The target, an NTP pyrophosphohydrolase from Actinomycetes, poses a mixed chemical problem. Its site combines exposed backbone that needs hydrogen-bond partners, charged side chains that are costly to take out of water, and scattered nonpolar patches. The binder, a 93-residue miniprotein, has to fit all three kinds of surface at once.

Target sequence: MMETEWAPALTINGETSYEAKHECKIGFERTLERMDGESLHSLVLWHYPADEEFASPDYLDQYLQCAGTAERLTIEFRYTRSDGTYVHFVLCREEPEGDETSAIHPRYPSIQVYPEDVWTAAEAAPIFDYYAREVMIPDWVLGREIEM

Starting binder sequence: MSELEKLLEELMELRNSRTSRKVVKMSNPSDVSSSSDEALVVNVDPSGGYSKERVPKSESRKRARELRKKGGIVADALSSPAFYDQLAKLIEQ

This is the structural model for those sequences.
Amino acid sequence: MMETEWAPALTINGETSYEAKHECKIGFERTLERMDGESLHSLVLWHYPADEEFASPDYLDQYLQCAGTAERLTIEFRYTRSDGTYVHFVLCREEPEGDETSAIHPRYPSIQVYPEDVWTAAEAAPIFDYYAREVMIPDWVLGREIEM
Amino acid sequence: MSELEKLLEELMELRNSRTSRKVVKMSNPSDVSSSSDEALVVNVDPSGGYSKERVPKSESRKRARELRKKGGIVADALSSPAFYDQLAKLIEQ
């Protein structure tokens, strides 16, 4: 068969994983708006084959993640090439104008961003909604690669 | 510096050295074809040791589950906030 149907799942703060039925129904803006960098500081949206029972999040071949707060989020996308190498992108609006970076949040000093890499919950929501439904990044989104 | 602090620093430095300023459209996925279907799995065990493995993609779920069952913190991305948060908690112990 040529098609695999995919079911969405969320991992919260790297700790709790569950089927994202509710979040998909109401839209991701409501969930992303709750990000405060404390009790909710990262989300990983991923998929598993719909004909399999949901299991722990051991199978993250491809995912969309965000980290930070509702006012200041990074969004990243990663997938595995057929040769087993990872491709990882920081999503952005446009090419960085300057050279200065800053941490997305004190919790994540290694996640250094240009201003063009920063999203609000409202801006991130359509990307997460589309990815949850289509398992694809919208065609208007740009990315900067982190070679893995 | 502990082994895990060194791993964290190494992964952060690797991320920085590997991050491009050049933007691409996300609608233009790679057209690379390959006979390999492998995934990279990074594991940190409770003793502070770590490993990087290439496994067949069809087996990556099983391998990650095995490692987590042994108590490992398992990551497949250098920029995973969840992994870094979990690793930081382990270092503070």

Each mutant makes one substitution in the best design so far and is compared with that design. All structures and outcomes here are predictions from a model, and none has been checked by experiment.

## Asparagine at position 34

What happens when binder serine 34, in a loop, is changed to asparagine?

The substitution is predicted to be neutral and is not kept. Ser34 has no steady contact with the target, and the longer amide only grazes target Arg81 and Glu145, apparently too lightly to matter.

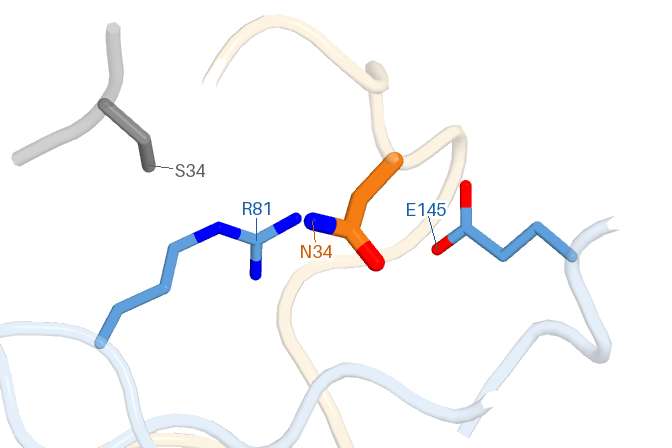
Serine 34 to asparagine is shown with the old side chain in gray, the new one in orange, and target Arg81 and Glu145 in blue. Throughout, dashed lines are the polar contacts of just the one model drawn; the description keeps to bonds found in a majority of the models.

## Tyrosine at position 20

How does changing serine 20 to tyrosine, in the loop after the binder's first helix, affect the design?

Predicted binding is far weaker, so serine stays. Ser20 uses its backbone to hydrogen-bond with target Arg144 and the backbone of Glu145, whereas the mutant cannot be placed on the target with confidence. Backbone pairing holds two chains close together, and probably leaves too little room here for an aromatic ring.

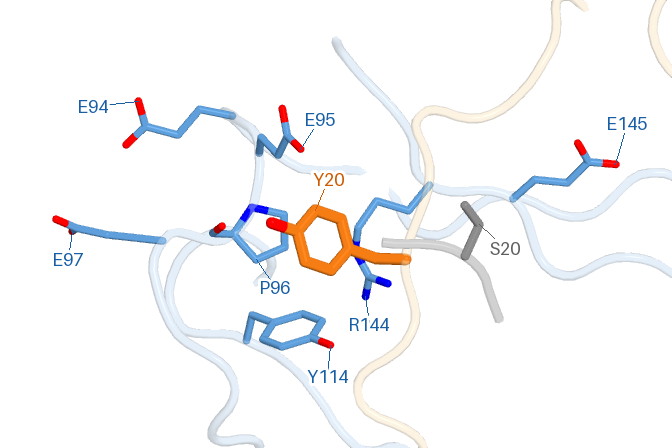
Serine 20 to tyrosine is overlaid on the earlier pose, near target Glu95, Pro96, Tyr114, Arg144 and Glu145.

## Arginine at position 79

What follows from changing serine 79 to arginine, in the loop before the binder's third helix?

This mutant scores below the best design so far and is set aside. Ser79 lightly touches target Glu76, His88, Ile146 and Met148. Arginine could in principle pair with the glutamate, but no reliable pose emerges, suggesting that its long side chain does not fit.

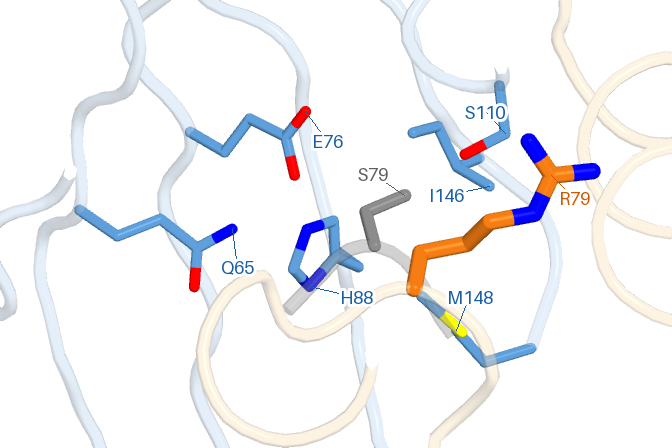
Serine 79 to arginine appears among target Gln65, Glu76, His88, Ser110, Ile146 and Met148.

## Tyrosine at position 34

Does changing the binder's loop residue serine 34 to tyrosine alter the prediction?

The two designs come out about level, and serine is retained. Unlike serine, Tyr34 packs against target Arg81 and hydrogen-bonds to it. Elsewhere, the binder's first helix gains contacts with target Ser110 and Ile111, while binder Arg21 loses its salt bridge to target Asp99. Added contacts do not necessarily bring a net gain.

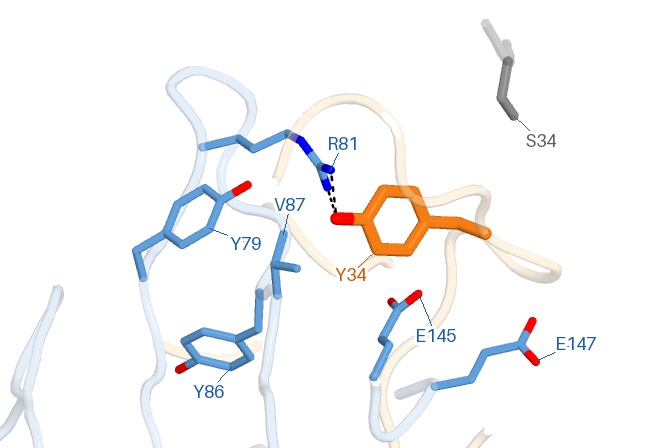
Serine 34 to tyrosine is drawn with target Tyr79, Arg81, Tyr86, Val87, Glu145 and Glu147.

## Leucine at position 12

In the binder's first helix, what is the effect of changing methionine 12 to leucine?

It is predicted to be deleterious, so methionine remains. Met12 rests against target Ser110, and with leucine the binder's placement becomes uncertain. Both residues are nonpolar, but the flexible, unbranched methionine may follow a surface that the shorter, branched leucine cannot.

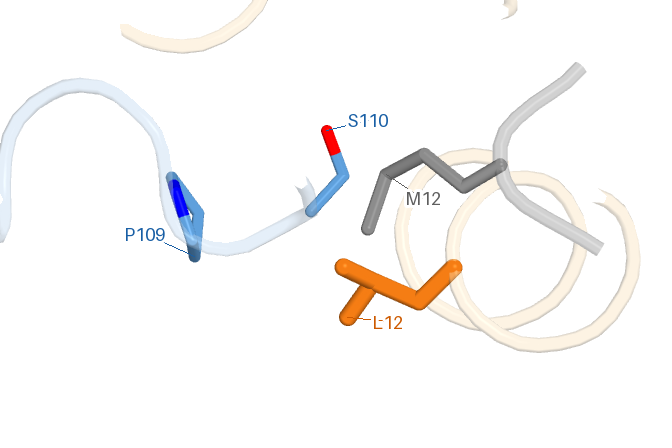
Methionine 12 to leucine is shown beside target Pro109 and Ser110.

## Isoleucine at position 41

How does the change of valine 41 to isoleucine, in the binder's first strand, fare?

It scores about the same and is not carried forward. Neither side chain makes lasting contact with the target, and both have the branched shape that suits a strand. Binder Tyr84 newly meets target Ser110, without evident benefit.

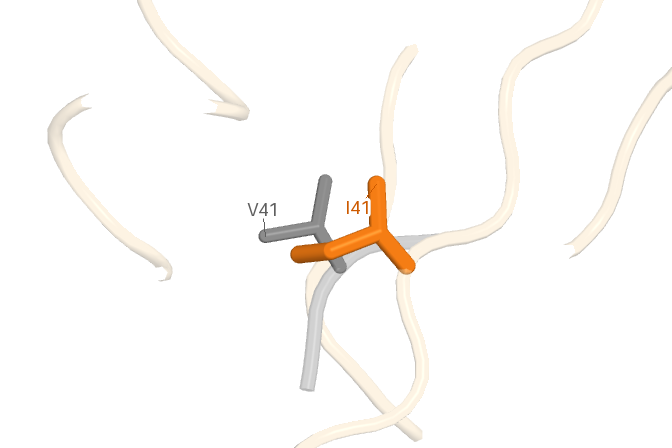
Valine 41 to isoleucine is shown with no target residue near enough to draw.

## Glycine at position 79

What does changing serine 79 to glycine do in the binder's loop?

Predicted binding is essentially unchanged, and serine stays. Glycine keeps faint contact with target Glu76 and Met148 but no longer reaches His88 or Ile146. Taken with the arginine mutant, this suggests that small size matters more here than the serine hydroxyl.

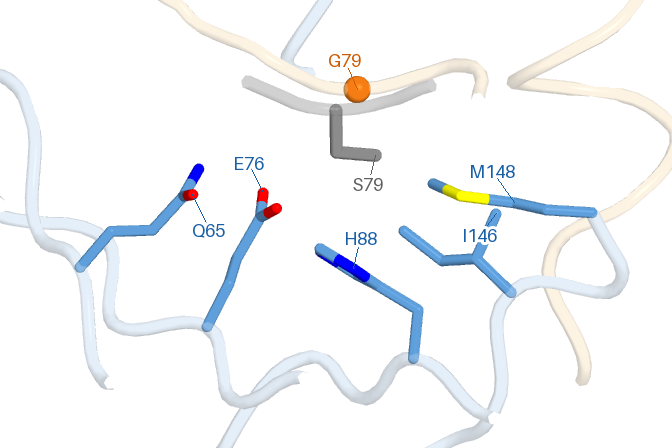
Serine 79 to glycine appears with target Gln65, Glu76, His88, Ile146 and Met148.

## Phenylalanine at position 81

Where does the design rank after changing proline 81 to phenylalanine in the binder's third helix?

It comes out ahead in the prediction and becomes the best design so far. Pro81 lies against target Gln65, Ala67, Tyr108 and Ile111. Phe81 leaves Tyr108, keeps the others, extends to target Cys66, Thr74 and Glu76, and forms a backbone hydrogen bond to Gln65.

The broad ring probably covers these target strands more fully, and replacing proline also frees a backbone NH. Elsewhere, binder Met12 gains packing with target Ile111, binder Asn16 bonds to the backbone of target Ser110, and binder Gln86 settles against target Gly14.

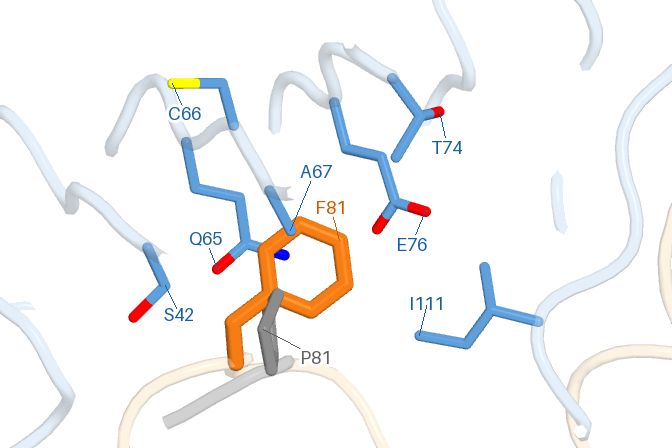
Proline 81 to phenylalanine is drawn with target Ser42, Gln65, Cys66, Ala67, Thr74, Glu76 and Ile111.

## Isoleucine at position 86

Further along that helix, what comes of changing glutamine 86 to isoleucine?

The mutant is inferior by the score and is dropped. Gln86 touches target Gly14 and hydrogen-bonds to its backbone, while isoleucine, with no polar group, holds no steady contact. The pose shifts and binder Met12 and Asn16 lose their recently gained contacts, so the amide may help to position the binder.

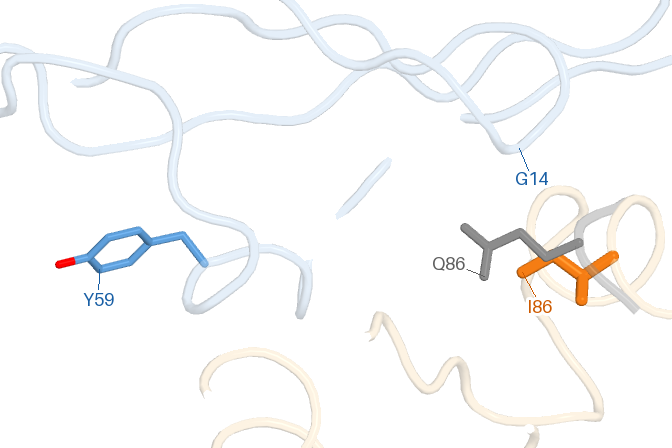
Glutamine 86 to isoleucine is shown near target Gly14 and Tyr59.

## Valine at position 25

How does the binder respond to changing the loop residue lysine 25 to valine?

It scores far below the best design so far, and lysine is kept. Lys25 only brushes target Val141 and Leu142, yet the mutant has no dependable pose. Those contacts do not explain so large a loss. Valine might disturb the loop where binder Val24 and Met26 pair with the target backbone.

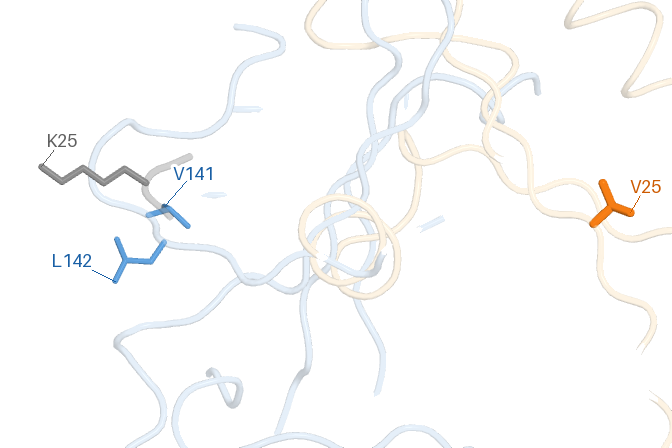
Lysine 25 to valine is overlaid on the earlier pose, beside target Val141 and Leu142.

## Valine at position 13

What results from changing glutamate 13 to valine in the binder's first helix?

The mutant falls behind in the prediction and is discarded. Neither residue steadily contacts the target, so the cause is probably indirect, perhaps valine's poor fit in helices. Although neighbors in the helix gain contacts, binder Arg21 loses its hydrogen bond to target Tyr114, and binder Phe81 and Asp85 lose packing with target Ile111 and Tyr108, respectively.

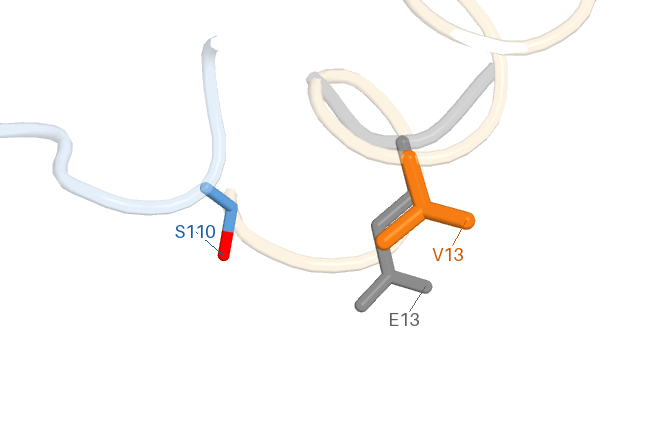
Glutamate 13 to valine appears with target Ser110.

## Isoleucine at position 88

What is the outcome of changing alanine 88 to isoleucine in the binder's third helix?

The substitution is predicted to be beneficial and joins Phe81 in the best design so far. Alanine makes no stable contact, whereas Ile88 reaches target Tyr108. The larger nonpolar side chain plausibly helps by shielding part of that ring from water.

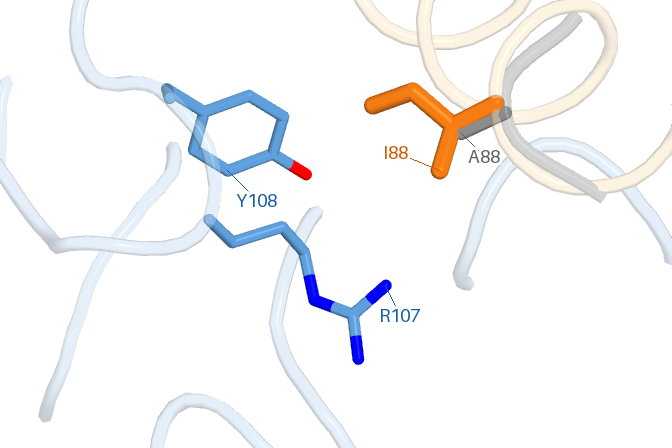
Alanine 88 to isoleucine is drawn beside target Arg107 and Tyr108.

## Glutamine at position 81

In the same helix, how does changing phenylalanine 81 to glutamine compare?

Predicted binding is weaker, so phenylalanine stays. Gln81 keeps the packing and backbone hydrogen bond with target Gln65 and adds Ser42, but gives up Cys66, Ala67, Thr74, Glu76 and Ile111. Gains elsewhere, including a salt bridge from binder Glu92 to target Arg107, do not compensate. Because the backbone bond survives, the ring's wider coverage is the likely advantage.

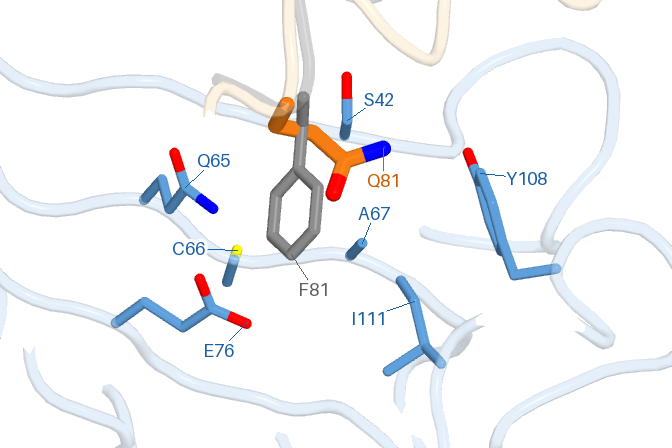
Phenylalanine 81 to glutamine is shown among target Ser42, Gln65, Cys66, Ala67, Glu76, Tyr108 and Ile111.

## Proline at position 78

What happens on changing leucine 78 to proline, in the loop before the binder's third helix?

This mutant scores far above the best design so far and replaces it. Both residues sit against target Met148, so that contact alone does not explain the gain. Binder Leu14 and Arg15 now also reach Met148, and Arg15 meets target Ile111, while binder Thr19, Met26 and Asp76 lose contacts with target Ile146, Phe77 and Tyr86, respectively. Proline restricts the backbone and may hold the loop in a shape suited to the site.

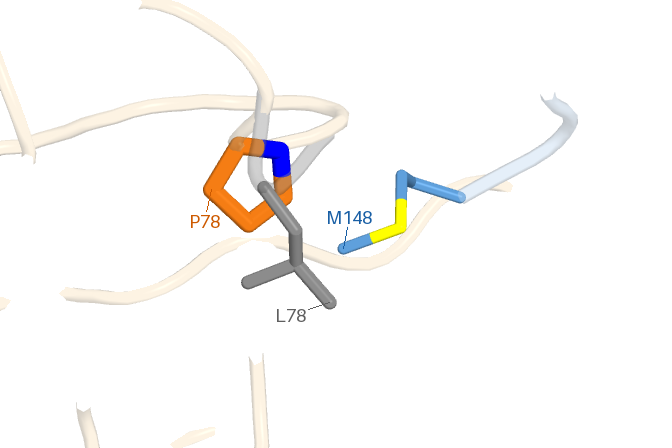
Leucine 78 to proline appears next to target Met148.

## Valine at position 33

Does changing serine 33 to valine, in a binder loop, move the ranking?

The substitution is neutral by the score and is not adopted. Serine skims target Glu145, and valine adds only a glancing contact with target Arg81, consistent with a position at the rim of the interface.

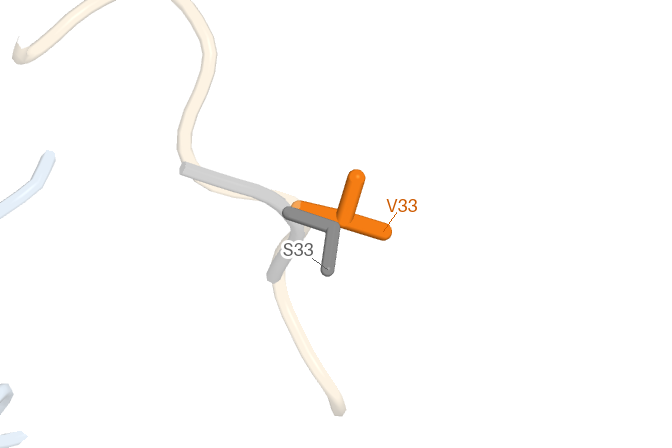
Serine 33 to valine is shown without any target residue drawn.

## What the target asks of a binder

The best design overall carries proline 81 to phenylalanine, alanine 88 to isoleucine and leucine 78 to proline. It scores far above the start, and its interface is predicted with confidence.

Final binder sequence: MSELEKLLEELMELRNSRTSRKVVKMSNPSDVSSSSDEALVVNVDPSGGYSKERVPKSESRKRARELRKKGGIVADAPSSFAFYDQLIKLIEQ

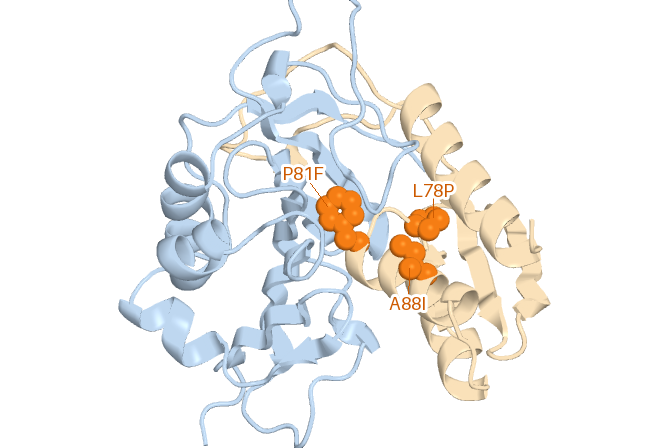
The final complex shows the target in pale blue and the binder in pale orange, with side chains that differ from the start as orange spheres.

The predictions favor a binder whose Arg18, Ser20, Val24 and Met26 pair backbone to backbone with target Glu147, Glu145, Gly143 and Val141, respectively. Binder Met26 also covers a nonpolar patch around target Phe89 and Leu91. Complementary charges accompany this pairing, with binder Arg15, Arg21 and Asp76 meeting target Glu76, Asp99 and Arg78.

Among the binder side chains compared, the predictions prefer an aromatic ring at 81, a larger nonpolar group at 88, proline at 78, flexible methionine at 12, polar glutamine at 86 and small residues at 20 and 79. They disfavor bulk at 20 or 79, leucine at 12, glutamine at 81, isoleucine at 86 and valine at 13 or 25, even where direct contact is faint or absent. The substitutions tried at 33, 34 and 41 offer no predicted gain.